# Designing a minibinder against a stress responsive A/B barrel domain

A proline, with its rigid ring and no backbone NH, sits within a helical stretch of the binding site on this target, a stress responsive A/B barrel domain from Burkholderiales. The binder is an 88-residue helical miniprotein. All structures and binding effects described here are computed, and only experiments could confirm them.

Target sequence: MIRHIVMWRLQEQTGAGGKPAKIAEICAALRTCAGLPGVVGFEVATATDGLASNFDIVLDSRFADEAALDAYQNHPTHQAILPMIRAAVAERACVDYAY

Starting binder: SQQQQQQQLKLSKSTEKILKEIRKALRKYYPPETAEKYVDAYREQFYELEQKGKEEGNEQIAKTQIETIKAAAAAAAAVAAAHHHHHQ

Computed backbone of the complex, before any changes:
Amino acid sequence: MIRHIVMWRLQEQTGAGGKPAKIAEICAALRTCAGLPGVVGFEVATATDGLASNFDIVLDSRFADEAALDAYQNHPTHQAILPMIRAAVAERACVDYAY
Amino acid sequence: SQQQQQQQLKLSKSTEKILKEIRKALRKYYPPETAEKYVDAYREQFYELEQKGKEEGNEQIAKTQIETIKAAAAAAAAVAAAHHHHHQ
């Protein structure tokens, strides 16, 4: 199985609702991908206030194999949310590993 | 030579129409400045897809993928904006 863990740190936000509102928007967008073919596990979480986190959002997802992960990443639903995320993100980190 | 200093990334005519539809969908939920940031990011994604289609001889596949992304983008914007009510 493959585990796909991604973390995002957002740019500073000055619009209505600020950073918390943008985090909620991105989490909602990520969750549209939870039911895509080949997804075995899909958890989205945000940094807890008061803890020493360097990132704002984490995706912890699981796939049966490398082909399933590749199909997920190329799926139009996944591709459709990437621009919204890229426009708001300052830094992205990703670890993919077999388990 | 930096293409980014010269002009916008060039898309096919059909893909430009798709991008305009995405802009309209985004503007239902986002202020103009935010919507244009997202549109610019979609333009970059679509440019990459069109270039890959040309290089691999799969231009129709790229067009179909871009049309499917349009529908998914409208749905994603609607879902994301629904959470605005819970954070105001």

Each mutant is made from, and compared with, the best design so far, called the parent. Swaps are always in the binder.

1. Binder Tyr42, on helix 2, hydrogen-bonds to the backbone of target Ala80 and rests against Ala80 and Pro83. What does Y42H do? The modelled interface deteriorates sharply, and no reliable binding pose emerges. Histidine is aromatic and polar, but probably too short to reach where the tyrosine hydroxyl does.

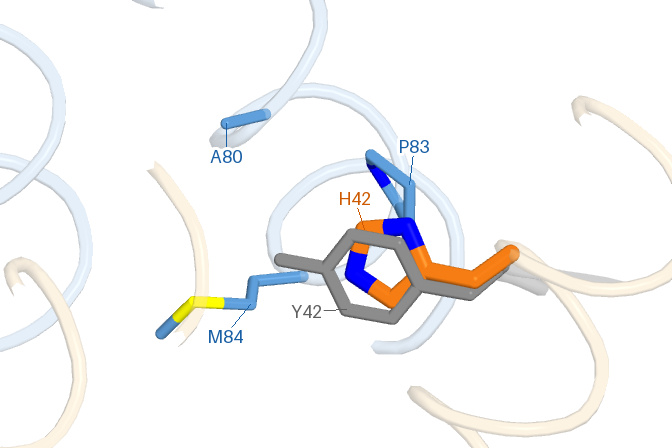
Y42H is laid onto the parent's pose, with the old side chain in gray, the new one in orange and target Ala80, Pro83 and Met84 in blue. In every panel, a dashed line is a polar contact in that particular model; the text follows the consensus of the predictions, so the two can differ.

2. How does Y42I fare at the same spot, where tyrosine meets target Ala80 and Pro83? The modelled interaction gets much weaker. The binder cannot be placed with confidence, which suggests that hydrophobic bulk alone cannot replace a ring tipped with a hydroxyl.

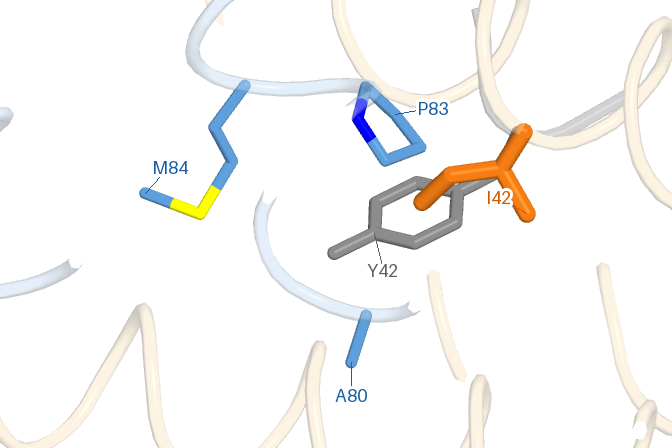
Y42I is overlaid on the parent's pose beside target Ala80, Pro83 and Met84.

3. What if Y42R replaces that tyrosine, at target Ala80 and Pro83, with a long hydrogen-bond donor? The modelled interface again deteriorates greatly, leaving the pose uncertain. Arginine has the reach, but its charge and flexibility may suit this nonpolar patch poorly.

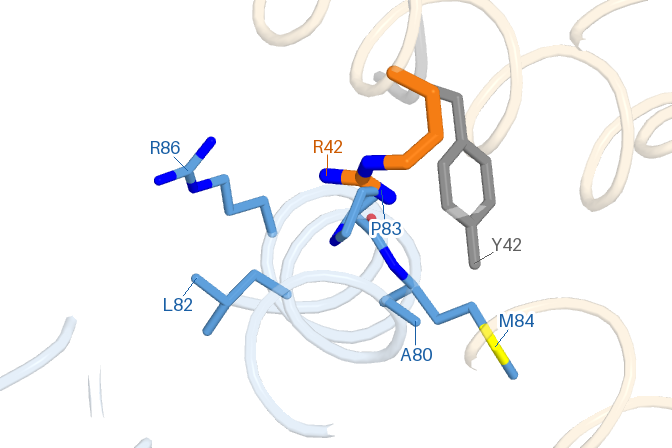
Y42R is set on the parent's pose near target Ala80, Pro83, Met84 and Arg86.

4. Binder Tyr38, also on helix 2, hydrogen-bonds to target Lys22 and lies against Met84 and Ala87. What follows when Y38F removes its hydroxyl? A much weaker modelled interaction results. Phenylalanine keeps the packing but loses the bond to Lys22, so that polar link appears to matter a great deal.

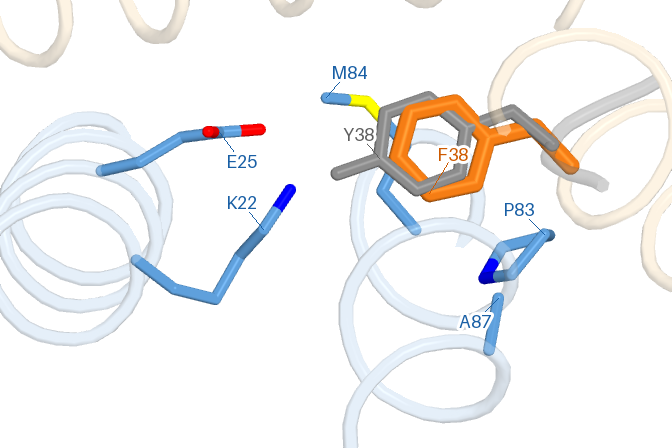
Y38F is shown with target Lys22, Glu25, Met84 and Ala87.

5. Binder Gln45, on helix 2, hydrogen-bonds to the backbone and side chain of target Gln79 and contacts Pro83, while binder Ala73, on helix 3, grazes target Ala80. What comes of Q45K with A73I? The modelled interface deteriorates badly. Ile73 settles against Ala80, and Lys45 still bonds to the Gln79 side chain but gives up its backbone and Pro83. Those losses are a plausible cause, though the swaps are not tested separately.

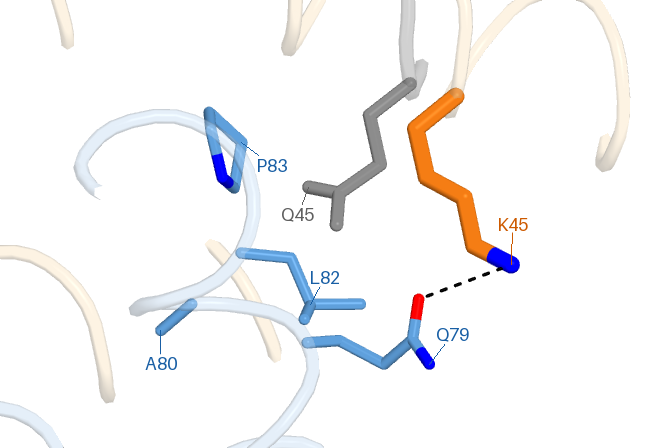
Q45K appears beside target Gln79, Ala80, Leu82 and Pro83.

6. On helix 3, binder Ile69 covers target Pro76, Gln79 and Ala80, and binder His83 touches target Ala28. How do I69D and H83V fare together? The modelled interaction becomes far weaker, with no trustworthy pose. Burying a carboxylate against a largely nonpolar surface is probably costly, but the valine could also contribute.

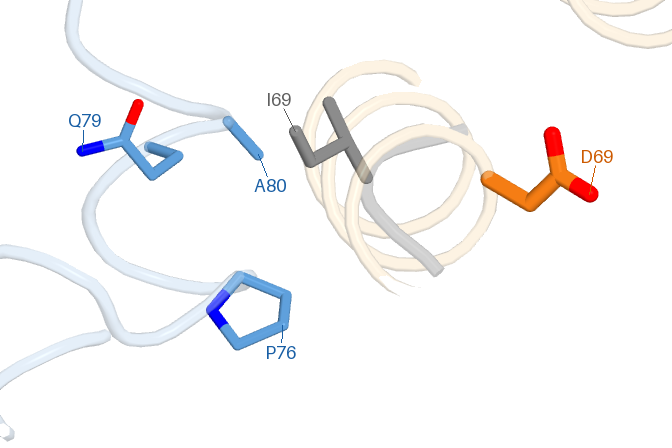
I69D is laid onto the parent's pose by target Pro76, Gln79 and Ala80.

7. Binder His84, near the end of helix 3, has no lasting contact with the target. Does H84A matter? The modelled interface improves, and this mutant becomes the parent. Ala84 sits against target Glu25, while binder Val79 loses touch with target Ala28. A small residue that favors helix may let this end of the binder seat more comfortably.

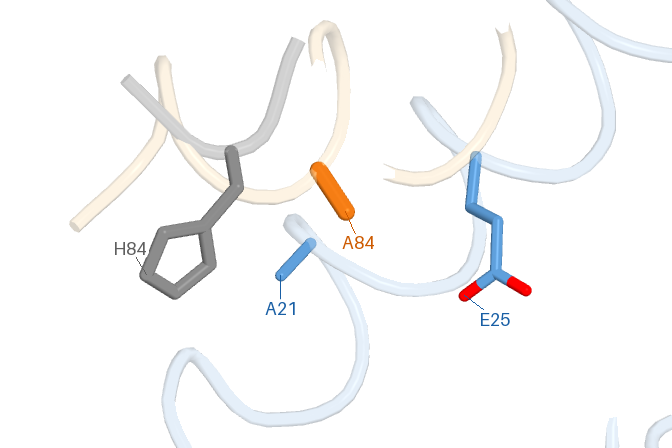
H84A is shown next to target Ala21 and Glu25.

8. Binder Ala77, on helix 3, only brushes target Met84, and binder Ala84 now meets target Glu25. What happens with A77W and A84H? The modelled interaction is essentially unchanged, so the parent stays. Trp77 leans on Met84, while His84 bonds to the backbone of target Ala16 and touches Ala21. The tryptophan may offset the cost of restoring histidine, but it is not tested alone.

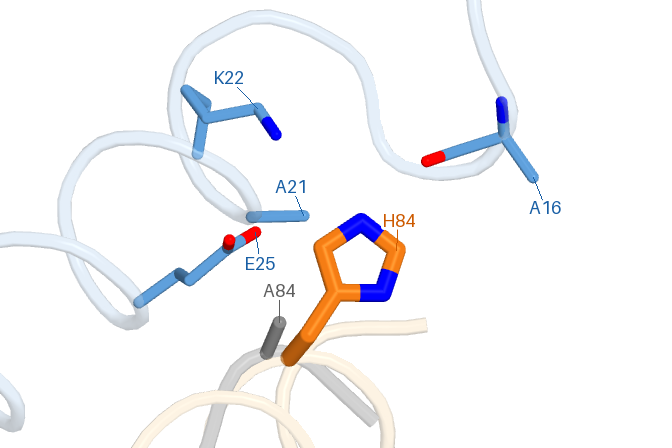
A84H is drawn with target Ala16, Ala21, Lys22 and Glu25.

9. In this parent, binder Gln45 bonds to the backbone of target Gln79 and touches Pro83. What does the large ring of Q45W bring? The modelled interface deteriorates severely. Tryptophan spreads over target Gln79, Leu82, Pro83 and Arg86 but makes no backbone bond, and the wider contact apparently cannot compensate.

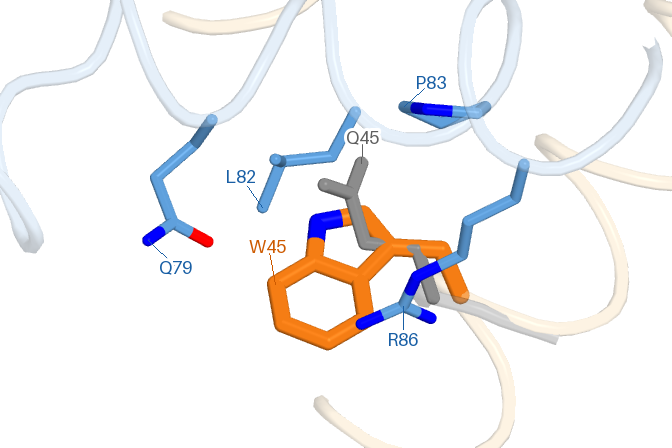
Q45W is shown among target Gln79, Leu82, Pro83 and Arg86.

10. Binder Ile69 here lies against target Gln79 and Ala80. What is the effect of I69S? The modelled interaction weakens greatly. Serine reaches only Ala80, and binder Val79 slips away from target Thr32. Together with the aspartate mutant, this suggests that position 69 needs nonpolar bulk.

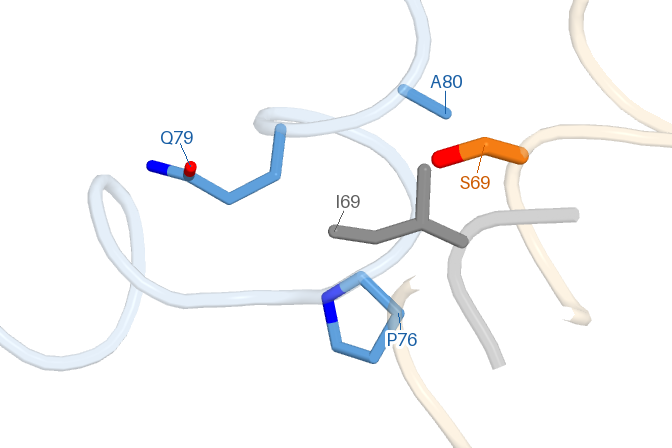
I69S appears with target Pro76, Gln79 and Ala80.

11. Binder Ala72, on helix 3, skims target Pro76, Thr77 and Ala80, and the binder's terminal Gln88 touches target Ala16 and bonds to its backbone. How do A72Q and Q88Y turn out? There is a large deterioration in the modelled interface. Gln72 presses on Pro76, and Tyr88 finds no stable partner. Crowding at position 72, the lost terminal bond, or both could be responsible.

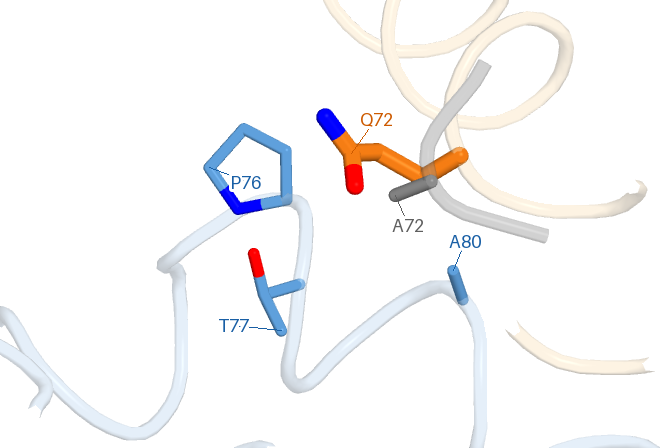
A72Q is shown beside target Pro76, Thr77 and Ala80.

12. Q45N keeps the amide of binder Gln45, which meets the target's Gln79 backbone and Pro83, but shortens it by a carbon. Does that register? The modelled interaction gets far weaker. Asparagine still touches Pro83 but loses the hydrogen bond, so the amide seems to need glutamine's full reach.

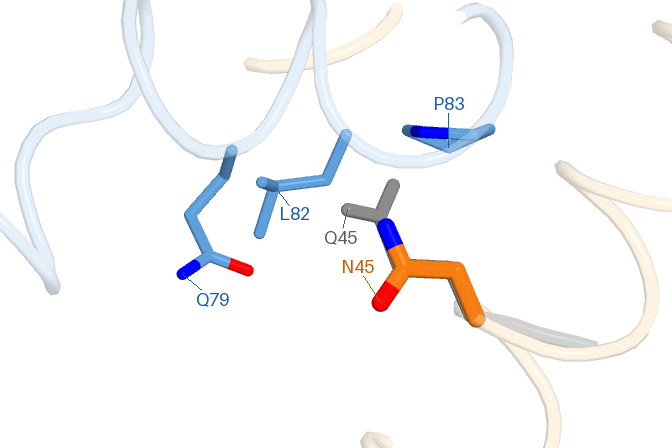
Q45N is drawn near target Gln79, Leu82 and Pro83.

13. Binder Lys37, on helix 2, lightly touches target Gln11 and Ala87, while binder Tyr42 holds target Ala80 and Pro83. What do K37R and Y42S produce? The modelled interface deteriorates drastically, and no dependable pose is found. Neither swap is isolated, but losing the tyrosine is the likelier cause, given the earlier mutants at position 42.

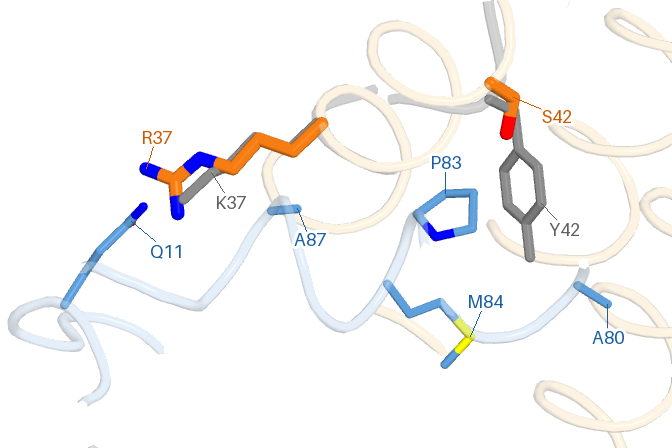
Y42S and K37R are overlaid on the parent's pose with target Gln11, Ala80, Pro83 and Ala87.

14. Binder Ala41, on helix 2, touches target Pro83, and binder Ala76, on helix 3, scarcely reaches target Ile81 and Met84. What happens when A41H and A76I enlarge both? The modelled interaction gets stronger, and both swaps pass into the new parent. His41 lies along target Pro83, Arg86 and Ala87, while Ile76 nestles among target Ala29, Thr32, Ala80, Ile81 and Met84. Elsewhere, binder Gln45 gains packing against target Gln79, binder Gln65 bonds to the backbone of target Asn74, and binder Val79 leaves target Thr32. Isoleucine plausibly fills a mostly hydrophobic hollow between target helices, though the credit cannot be divided between the swaps.

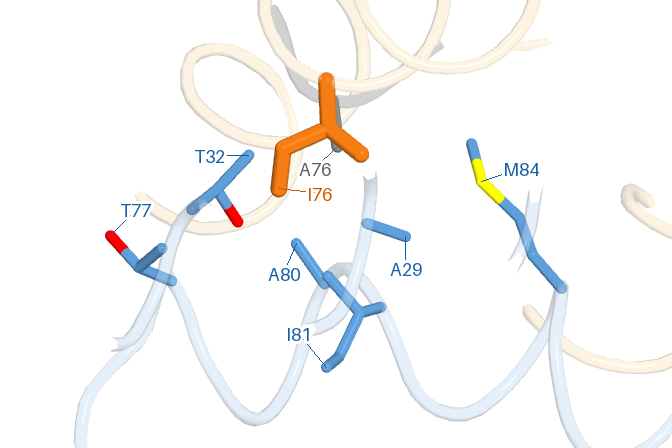
A76I is shown among target Ala29, Thr32, Ala80, Ile81 and Met84.

15. On helix 3, binder Gln65 bonds to the backbone of target Asn74, and binder His83 rests on target Ala28. What do Q65R and H83V change? The modelled interface holds about level, and the parent is retained. Arg65 keeps the backbone bond, Val83 contacts target Ala24 and Ala28, and binder His87 loses target Pro20. Both positions seem tolerant, which points to aspartate as the main problem in mutant 6.

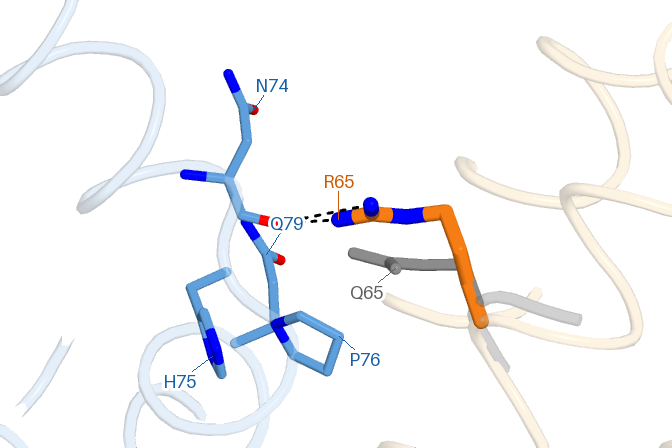
Q65R appears beside target Asn74, His75, Pro76 and Gln79.

16. Binder Glu21, on helix 1, has no persistent target contact, whereas binder Gln45 hydrogen-bonds to target Gln79 and touches Pro83. How does E21K with Q45F fare? The modelled interaction gets weaker. Lys21 stays out of the interface, and Phe45 covers target Gln79, Leu82, Pro83 and Arg86 without hydrogen bonding. Binder Lys37 gains bonds to target Gln11 and the Ala87 backbone, while binder Ile76 loses target Met84. The missing bond to the Gln79 backbone is a likely factor, as with every other replacement of Gln45, although E21K may play a part.

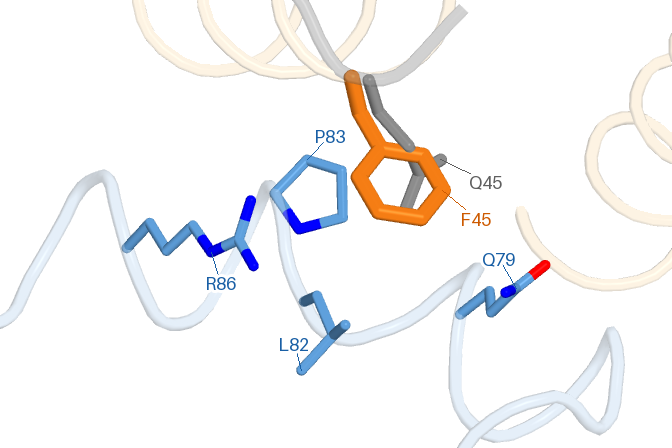
Q45F is drawn with target Gln79, Leu82, Pro83 and Arg86.

17. Binder Glu56, on helix 2, makes no regular contact with the target. What does reversing its charge with E56K do? The modelled interaction stays much the same, and the swap is not kept. Lysine finds no partner either, so charge here seems to matter little.

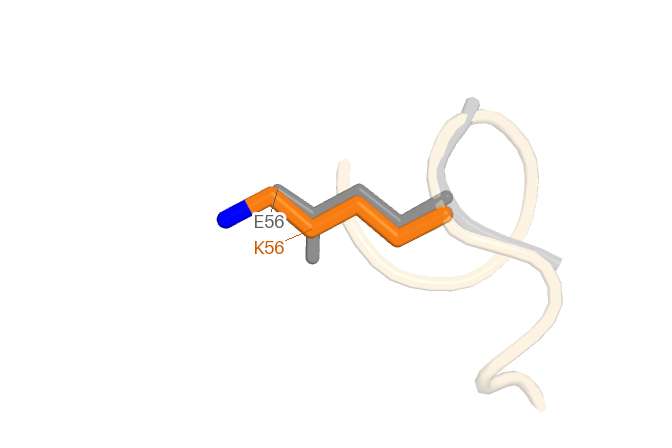
E56K is shown with no target residue close enough to draw.

18. Binder Ile76 sits among target Ala29, Thr32, Ala80, Ile81 and Met84, and binder Ala84 meets target Ala21 and Glu25. What if I76A and A84H restore the starting residues? The modelled interface deteriorates steeply. Ala76 only grazes Ile81 and Met84, although binder Val79 regains Thr32. His84 keeps the alanine's contacts and adds hydrogen bonds to target Glu25 and the Ala16 backbone. Emptying the hollow probably hurts, but mutant 7 suggests that histidine may carry a cost too.

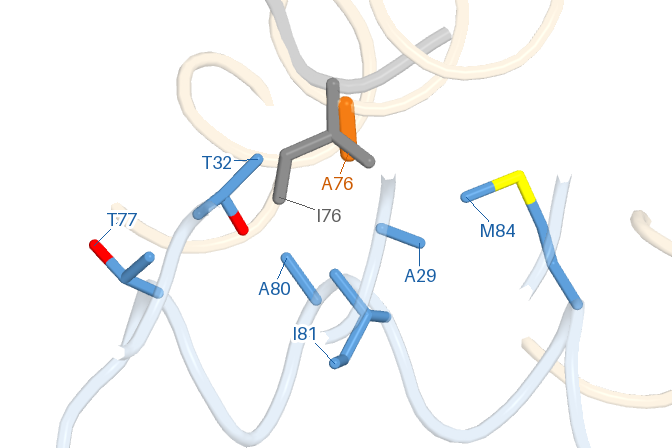
I76A is shown among target Ala29, Thr32, Ala80, Ile81 and Met84.

The best design overall is mutant 14, which carries A41H, A76I and H84A. Its interface is confidently predicted, and its modelled interaction is far stronger than that of the starting binder.

Final binder: SQQQQQQQLKLSKSTEKILKEIRKALRKYYPPETAEKYVDHYREQFYELEQKGKEEGNEQIAKTQIETIKAAAAAIAAVAAAHAHHHQ

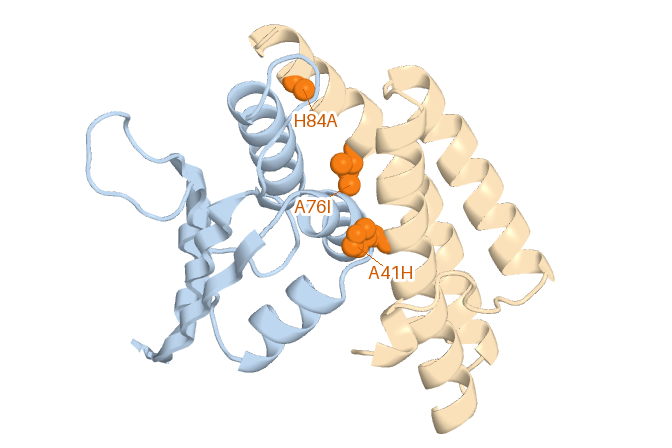
The final complex has the target in pale blue and the binder in pale orange, with the side chains changed by A41H, A76I and H84A as orange spheres.

## What this target wants from a binder

The predictions favor a binder whose helices 2 and 3 cover the target from Pro76 to Ala87, along with the neighboring helix bearing Lys22 and Glu25. Helix 2 supplies precisely placed hydrogen bonds. Binder Tyr42 reaches the backbone of target Ala80, binder Gln45 reaches that of target Gln79, and binder Tyr38 links to target Lys22 and, in the final design, Glu25.

On binder helix 3, the predictions favor nonpolar side chains of fitting size: isoleucine at 69, a small alanine at 84, and isoleucine at 76, whose benefit is seen only together with histidine at 41 on helix 2. Binder positions 56, 65 and 83 appear more forgiving.

The predictions argue against replacing either of those tyrosines, making position 69 small or charged, and trading Gln45 for a shorter, charged or aromatic side chain. At position 45 especially, touching more of the target does not appear to make up for a lost backbone hydrogen bond.